# Editing a minibinder against Bifidobacterium longum FtsZ

## The starting design and how it sits

We begin with a 71-residue, three-helix minibinder set against the cell division protein FtsZ from Bifidobacterium longum.

Target sequence: MDKQELQMAKKLNAGFRVLDDISDMNSYIHVDWSDIKAAMGGNDLAWSGAGQAEGTDGIVEAAKRAMASFSNDSLKMMNAVCISFACSAHEKLQKVTRAVDEIRACVQPDAMIVWGMMFDGQIDSGGEVTVIGFGRCSDSV

Starting binder: NPPPLFFALFILIFAAFEGVQILFKNKEERKEIVEEAIDRVIKIAEKMGREKIVSYLRKNRKKIVEEFLKI

Folding the sequences together gives this model.
């Protein structure tokens, strides 16, 4: 695989984990599909980013790394953000909400934020963060 | 209707357009973009040897497109 395909494979890993474990009943704090539809509705642009880190606060660092992958112009256009977390089942929810706060700090204060998480038994600490931003091309010039 | 499944498919579709802006103004264009994203995901999954995911995506391609275009 070339460099772009490898980076795409990294971003796809979160979705592949969910598809591998379709029978999960308590492995997720999942988002309502209606909330995802609301984030997409009225928008015509999308961007994606991903980050990964290990360690005690690795999920927060992973969120920062995911947001670093967006240009400032893209961040300014985002009026909605959808976030997927993959982490240990022992990860504290407080750290995940800190990670959400790091992402919120990068976008408009009134941007809609929707997030979900899944547990991966092969993750000891930290995890992976995938972010999809939505915006509108036609509202400005 | 399993929400985690659609969340995973949502992530897969939009992650496939790394760094690419997606336009949803025209339903025909949106359908083409979503179909192309699924095909790119299948190609990556094939190169990674993820046969179960490839089979699932090919089997359910039309249903996935229909669900994501309802938005």
């Amino acid at each position: 695989m070339d460099k772009q395909e490898l980076q795409m494979a990294k971003k796809l890993n979160a979705g592949f984990r969910v598809l591998d474990d379709i029978s999960d009943m308590n492995s997720y704090i999942h988002v309502d599909w209606s909330d995802i539809k609301a984030a997409m509705g009225g928008n015509d642009l999308a961007w994606s980013g991903a980050g990964q880190a290990e360690g005690t606060d690795g999920i927060v660092e992973a969120a920062k790394r995911a947001m670093a992958s967006f240009s400032n112009d893209s961040l300014k256009m985002m009026n909605a953000v959808c976030i997927s977390f993959a982490c240990s089942a022992h990860e504290k929810l407080q750290k995940v909400t800190r990670a959400v706060d790091e992402i919120r700090a990068c976008v408009q204060p009134d941007a809609m934020i929707v997030w979900g998480m899944m547990f991966d038994g092969q993750i000891d600490s930290g995890g992976e963060v995938t972010v999809i931003g939505f915006g509108r091309c036609s509202d400005s010039v | 209707n399993p929400p985690p499944l659609f969340f995973a498919l949502f992530i897969l579709i939009f992650a496939a357009f790394e760094g690419v802006q997606i336009l949803f103004k025209n339903k025909e264009e949106r359908k083409e973009i979503v179909e192309e994203a699924i095909d790119r995901v299948i190609k990556i999954a094939e190169k990674m040897g993820r046969e179960k995911i490839v089979s699932y995506l090919r089997k359910n391609r039309k249903k996935i497109v229909e669900e994501f275009l309802k938005i």

All structures and binding outcomes here are computed, not measured.

The binder's first helix supplies a broad hydrophobic face. Its Phe7, Phe10, Ile11 and Phe14 cover target strand residues, including Ser84, Ile132 and Phe134, and a neighbouring helix bearing Trp33, Ile36 and Met40. Binder Leu12 and the second and third helices gather around target Leu12, Phe16 and Leu19. Binder Ile22, in a loop, rests on target Ala46. Salt bridges join binder Glu18, Lys47 and Arg50 to target Lys11, Glu5 and Asp20, respectively.

Every edit is to the binder, and each variant is built from and compared with the best design so far, the incumbent.

## Ala15Glu, Phe24His and Ile44Val

How would you rate these edits for their effect on binding?

Result: Harmful, most likely, as predicted binding falls.

In the incumbent, binder Ala15 lies against target Lys11, binder Ile44 meets target Met1, Glu5, Ala9 and Leu12, and binder Phe24 has no stable partner. The variant cannot be placed reliably, so its contacts offer no explanation. We keep the starting design.

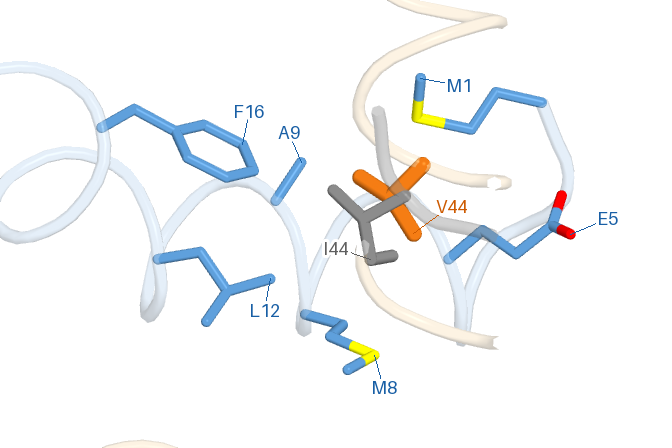
Ile44Val beside target Met1, Glu5, Met8, Ala9, Leu12 and Phe16, with the old side chain gray, the new one orange and target residues blue. Here and below, any dashes link polar atoms that lie close in one sampled model; the text counts only contacts that most of the models share.

## Leu12Val and Ile22Lys

If the binder carried this pair, would its binding get stronger?

Result: No, predicted binding stays about the same.

Binder Leu12 reaches target Leu12, Gly15, Phe16 and Leu19, whereas the shorter valine keeps only Gly15. The lysine gives up target Ala46, and the salt bridge to target Lys11 disappears. Binder Met48 gains target Ala9, but the contacts do not explain why the losses cost so little. Neither edit is kept.

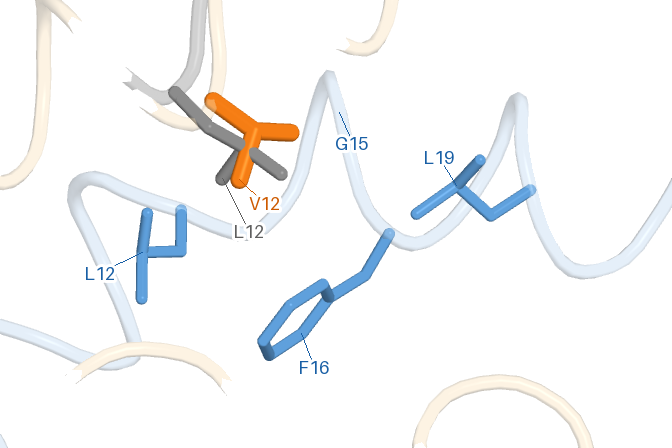
Leu12Val with target Leu12, Gly15, Phe16 and Leu19.

## Gln21Ile

Suppose we leave Gln21Ile off the panel. Would we miss a better binder?

Result: No, it is predicted to bind about the same.

The loop glutamine only grazes target Leu45. Isoleucine forms a backbone hydrogen bond with target Ala46, and binder Phe17 and Phe24 pick up target Lys11 and Asn43, respectively. Added contacts evidently need not improve a design, and the incumbent stays.

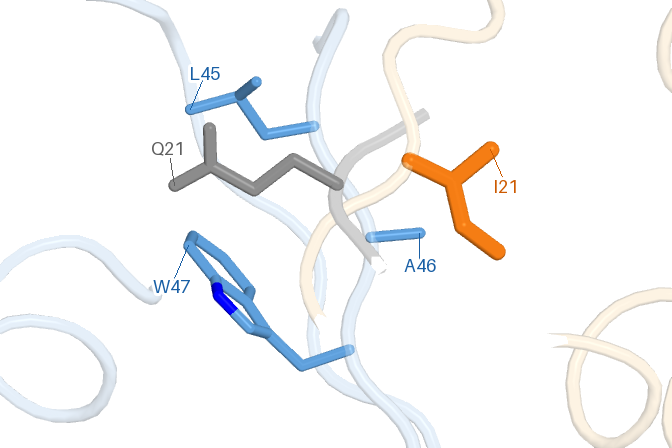
Gln21Ile with target Leu45, Ala46 and Trp47.

## Ile22Arg

Is this variant a gain, a loss or neutral for binding?

Result: Neutral, by prediction.

Isoleucine's packing against target Ala46 gives way to glancing contacts with target Asp44, Leu45 and Cys137, while binder Phe24 finds target Met40. As with lysine, losing this isoleucine seems to cost little in the present loop. The edit is set aside.

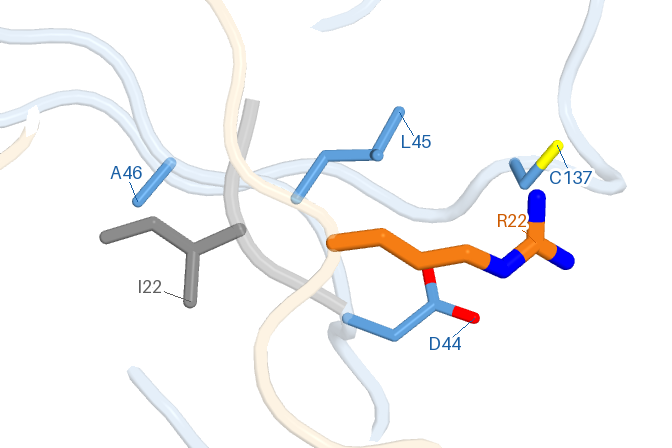
Ile22Arg with target Asp44, Leu45, Ala46 and Cys137.

## Gln21Pro and Ile53Thr

Following these edits, how does the binder compare with the incumbent?

Result: It is predicted to bind better.

Proline settles against target Trp47, and neighbouring binder Ile22 gains a backbone hydrogen bond with target Ala46. Proline's restricted backbone may help align the loop with that strand. In the third helix, threonine preserves isoleucine's packing on target Phe16 and Leu19 while adding hydrogen bonds to target Asp20. Having both a methyl and a hydroxyl, it suits a place where hydrophobic surface meets a charge. Either edit could be responsible, and both carry forward.

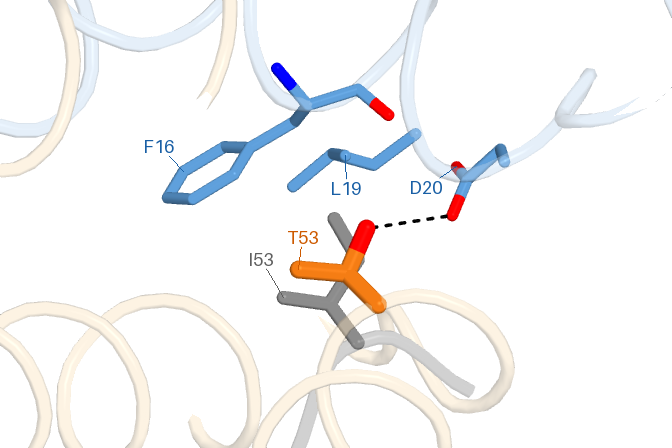
Ile53Thr with target Phe16, Leu19 and Asp20.

## Glu18Tyr, Ile22Gln and Arg50Trp

How would you rate this trio as a change to binding?

Result: Very harmful, most likely, with a large predicted drop.

The aromatic replacements remove the charges that pair with target Lys11 and Asp20, and glutamine puts a polar group where isoleucine meets target Ala46. Any of these could matter, but the variant has no dependable modelled position to inspect. The incumbent stands.

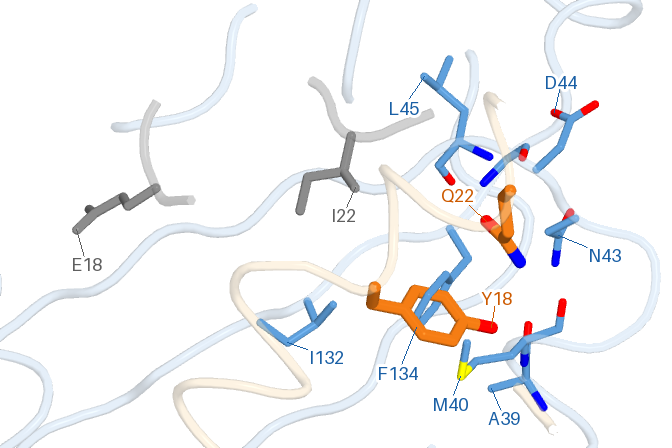
Glu18Tyr and Ile22Gln, with the variant laid onto the earlier design's pose, near target Met40, Asn43, Asp44, Leu45 and Phe134.

## Arg30Leu and Tyr56Ile

With these two edits, would the binder hold the target more tightly?

Result: No, computed binding is roughly unchanged.

Binder position 30, in the second helix, trades a faint contact with target Asn43 for one with Met40. In the third helix, tyrosine lies against target Leu19 and Ile22, which the smaller isoleucine only brushes. Gains elsewhere, including binder Ile11 on target Met118, may compensate. Neither edit is retained.

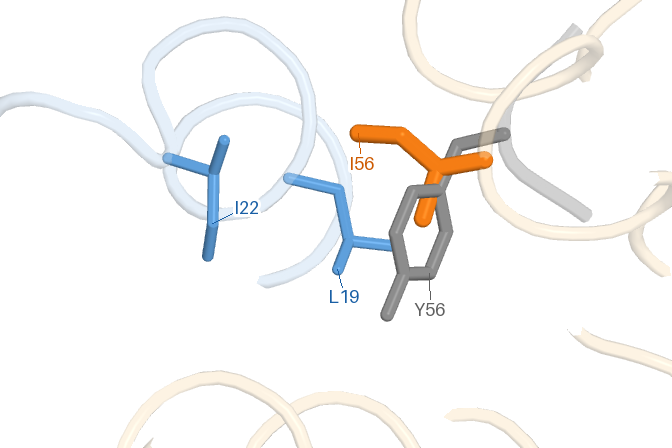
Tyr56Ile with target Leu19 and Ile22.

## Arg50Asn and Lys52Glu

Would skipping this pair mean missing a better binder?

Result: No, we can drop it, since predicted binding declines.

Binder Arg50 lies on target Phe16 and pairs with target Asp20, which binder Lys52 also touches. Removing two positive charges and adding a negative one plausibly makes a poor match for that aspartate. This remains an inference, because the variant's placement is uncertain.

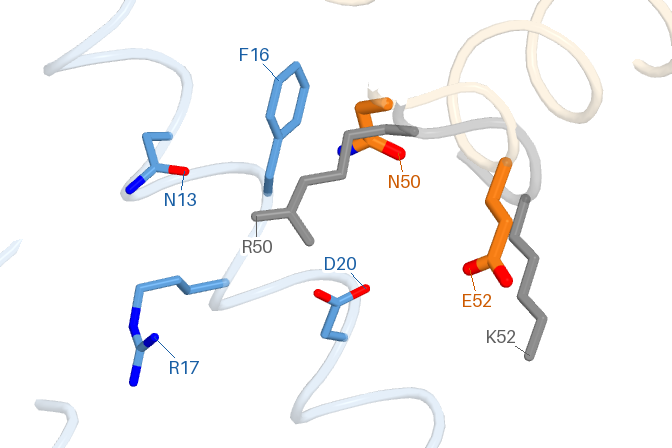
Arg50Asn and Lys52Glu with target Asn13, Phe16, Arg17 and Asp20.

## Phe6Leu

Which label fits the binding of Phe6Leu: gain, loss or neutral?

Result: Neutral, as modelled.

Both side chains reach from the first helix to target Trp33, and no other contact changes. An aromatic ring appears unnecessary here. The incumbent remains.

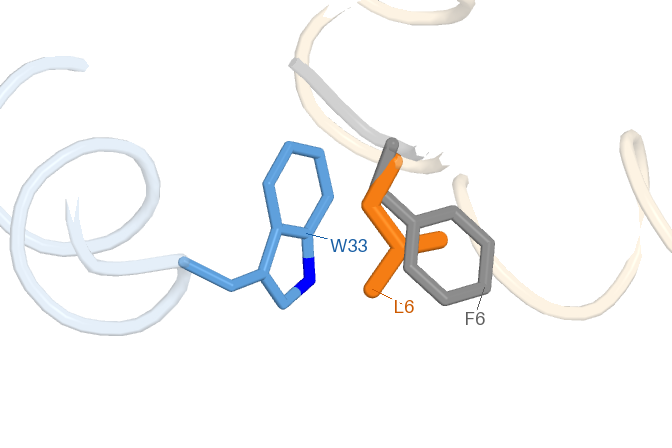
Phe6Leu with target Trp33.

## Ala8Val, Leu9Val and Ile11Val

With three new valines in its first helix, how does the binder compare?

Result: Its predicted binding is better than the incumbent's.

Binder position 8 grows, extending from target Val18 alone to Gly15, Leu19 and Met118 as well. Position 11 shrinks, keeping target Ser84 and exchanging Thr130 for Met118, while position 9 loses its hold on target Leu19. Redistributing bulk may seat the helix more snugly, though no single edit can take the credit. All three carry forward.

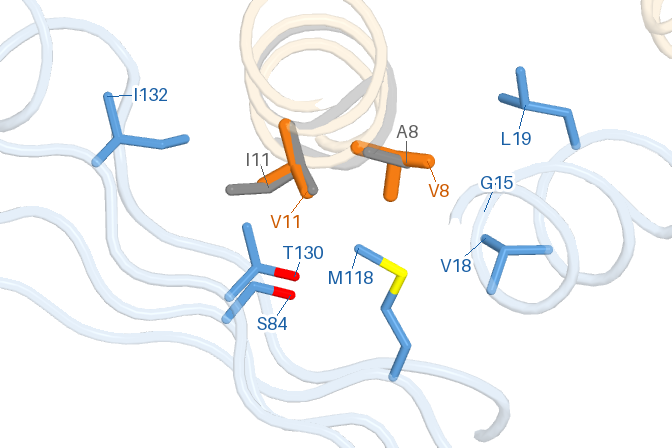
Ile11Val and Ala8Val with target Gly15, Val18, Leu19, Ser84, Met118, Thr130 and Ile132.

## Ala37Gly

What is your rating of Ala37Gly for binding?

Result: Beneficial, most likely, according to the prediction.

Neither residue makes lasting contact with the target. Elsewhere, binder Ile22 and Ile44 gain packing on target Ala46 and Glu5, respectively, while some packing on target Met8, Trp33 and Met40 is lost. Glycine usually destabilizes a helix, yet removing a methyl might let this second helix settle differently. The contacts give no clear cause. The edit joins the incumbent.

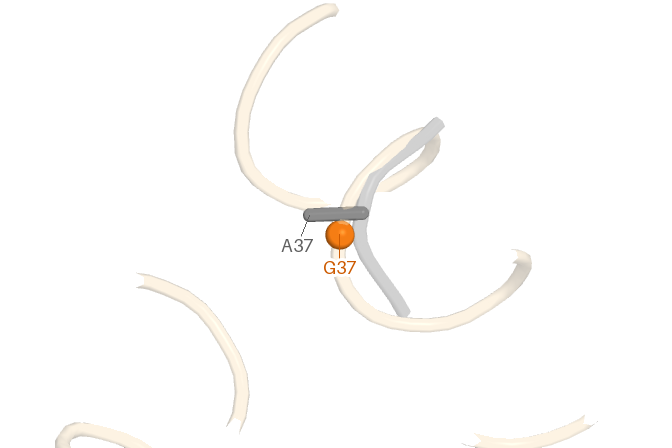
Ala37Gly, with no target residue near enough to draw.

## Ile22Val and Phe68Thr

Would binding strengthen if the binder carried these edits?

Result: No, it is expected to weaken instead.

Valine keeps the backbone hydrogen bond to target Ala46 but loses the packing there. In the third helix, phenylalanine covers target Trp33 and Met40, whereas threonine scarcely reaches Trp33. Binder Phe10 also loses target Ile132. Reduced hydrophobic coverage is a plausible cause, at either site or both. We discard the pair.

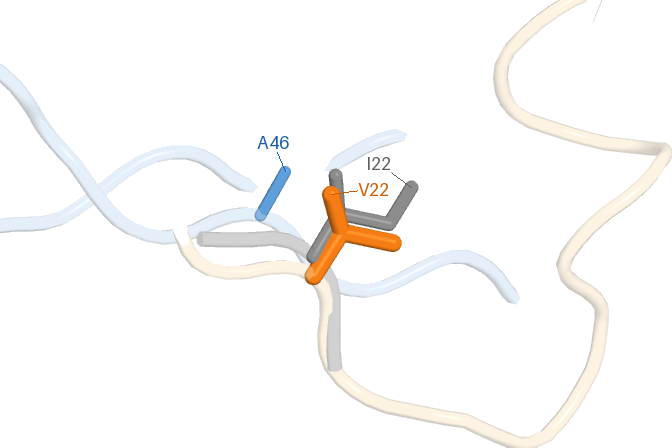
Ile22Val with target Ala46.

## Val8Thr

If we pass over Val8Thr, do we lose a better binder?

Result: No, its modelled binding is comparable.

Threonine has nearly valine's shape and keeps target Gly15, Val18 and Leu19, though it loses Met118. This site in the first helix seems to tolerate a hydroxyl without rewarding it. Valine stays.

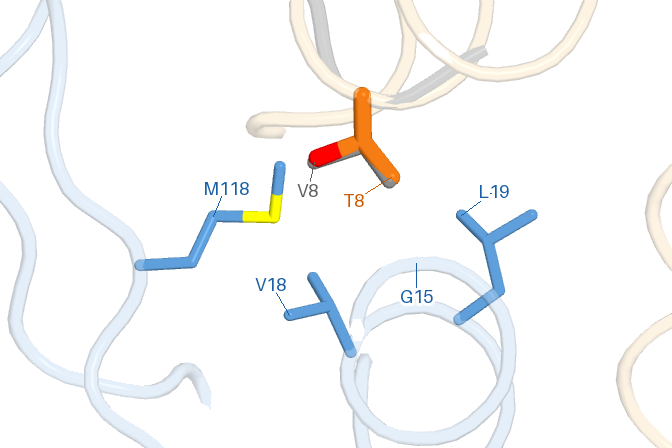
Val8Thr with target Gly15, Val18, Leu19 and Met118.

## Phe6Leu and Phe24Leu

Would you label this pair a gain, a loss or neutral?

Result: A gain in predicted binding.

Binder Leu6 rests on target Trp33, which the incumbent's phenylalanine now only skims. In the loop, binder Leu24 retains target Phe134 and the backbone hydrogen bond with target Asp44, but sheds target Met40, Asn43, Leu45 and Ala46. A smaller side chain may fit more comfortably despite touching less. Phe6Leu alone is neutral in an earlier background, which suggests a role for Phe24Leu without isolating it. Both carry forward.

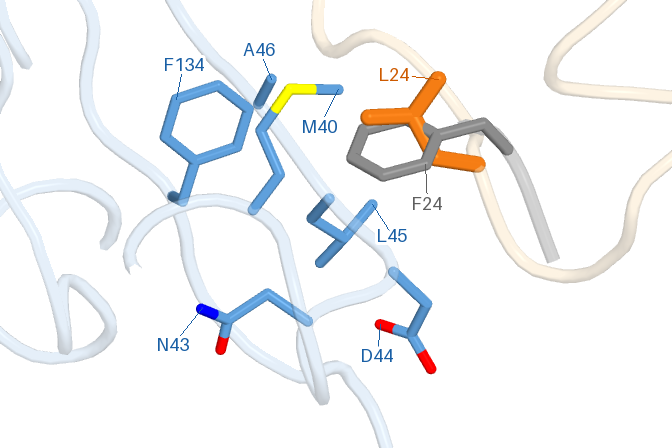
Phe24Leu with target Met40, Asn43, Asp44, Leu45, Ala46 and Phe134.

## Ile22Glu and Thr53Ile

After these edits, where does the binder stand against the incumbent?

Result: It is predicted to bind far worse.

Glutamate loses both the packing and the backbone hydrogen bond with target Ala46. Isoleucine at binder position 53 still lies against target Phe16 and Leu19, but threonine's hydrogen bonds to target Asp20 and the Phe16 backbone are gone. Two separate sites suffer, and this variant alone cannot divide the blame. Neither edit is kept.

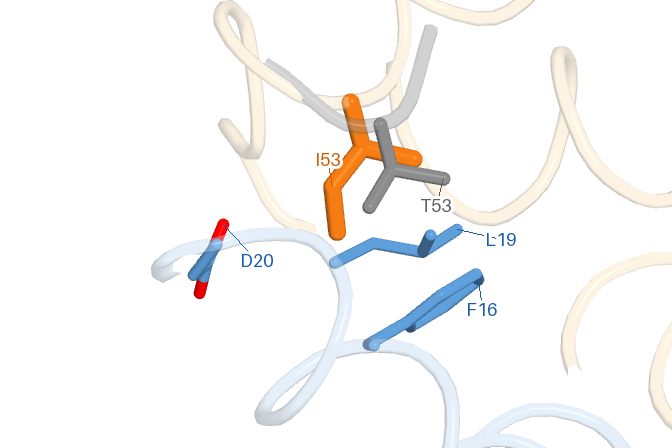
Thr53Ile with target Phe16, Leu19 and Asp20.

## Leu12Thr and Lys25Asn

How do you rate this pair's effect on binding?

Result: Harmful, most likely, as computed binding weakens.

Threonine only brushes target Leu12 and Gly15, and binder positions 12, 41 and 48 all lose target Phe16. In the loop, asparagine makes less contact with target Asp44 than lysine does. Since the earlier variant containing Leu12Val holds level, size alone is an incomplete explanation. Added polarity or the lost lysine may matter. The incumbent stays.

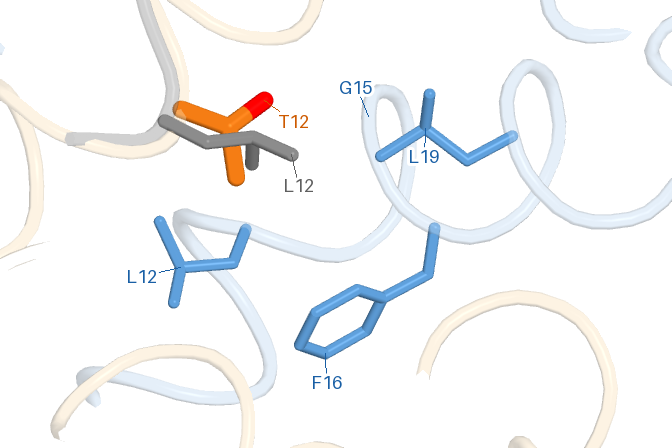
Leu12Thr with target Leu12, Gly15, Phe16 and Leu19.

## Ile22Glu

If the binder carried only Ile22Glu, would binding get stronger?

Result: No, it is predicted to weaken.

The packing and hydrogen bond with target Ala46 again disappear, and binder Lys25 loses target Asp44. Repulsion from that aspartate could contribute. This would fit the tolerance for lysine and arginine here, although those variants predate the backbone bond at position 22. The drop is smaller than with Thr53Ile included, which supports a contribution from binder Thr53. The edit is rejected.

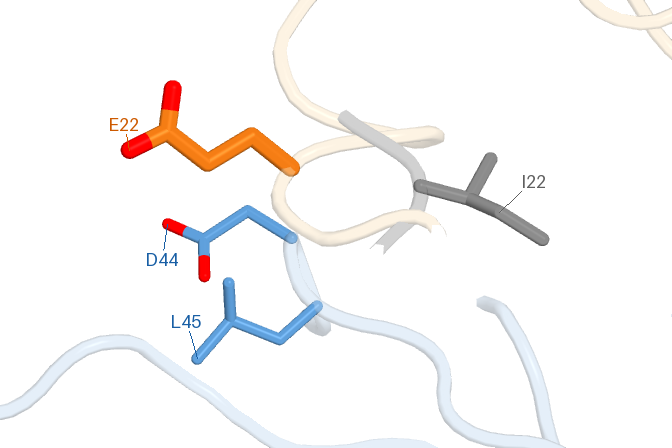
Ile22Glu, with the old binder laid onto the new pose, beside target Asp44 and Leu45.

## What this target wants from a binder

The best design combines Phe6Leu, Ala8Val, Leu9Val, Ile11Val, Gln21Pro, Phe24Leu, Ala37Gly and Ile53Thr. It is predicted to bind far better than the start, with a confidently modelled interface.

Final binder: NPPPLLFVVFVLIFAAFEGVPILLKNKEERKEIVEEGIDRVIKIAEKMGREKTVSYLRKNRKKIVEEFLKI

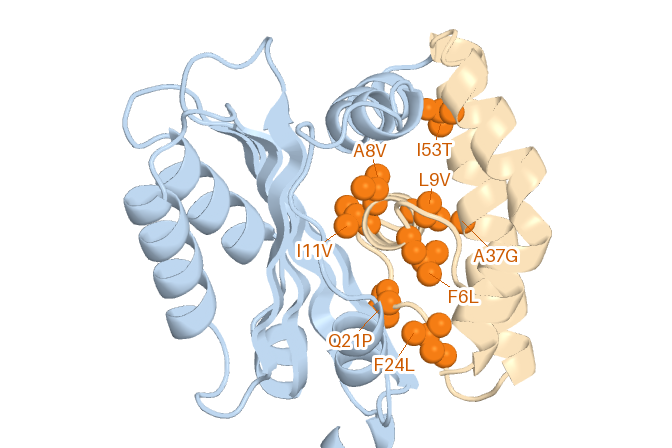
The whole final complex, with the target pale blue, the binder pale orange and side chains that differ from the start as orange spheres.

The predictions favor a hydrophobic first helix that mixes large and compact side chains. Binder Phe7, Phe10 and Phe14, never edited here, cover the target's strands and adjoining helix. Valines at 8 and 11 meet target Met118, leucine at 12 meets target Phe16 and Leu19, and binder Phe68 adds cover over target Trp33 and Met40.

Along the target strand from Asp44 to Trp47, they favor a binder loop with Pro21, Ile22 and Leu24, combining nonpolar packing with backbone hydrogen bonds. Around target Asp20, they favor positive binder Arg50 and Lys52 and the hydrogen-bonding Thr53. Binder Gly37 is preferred too, apparently indirectly.

They argue against glutamate at binder position 22 and against removing the hydroxyl at 53. Less certainly, because those edits come in combination, they discourage reversing the charge near target Asp20 and placing small polar residues at binder positions 12 and 68.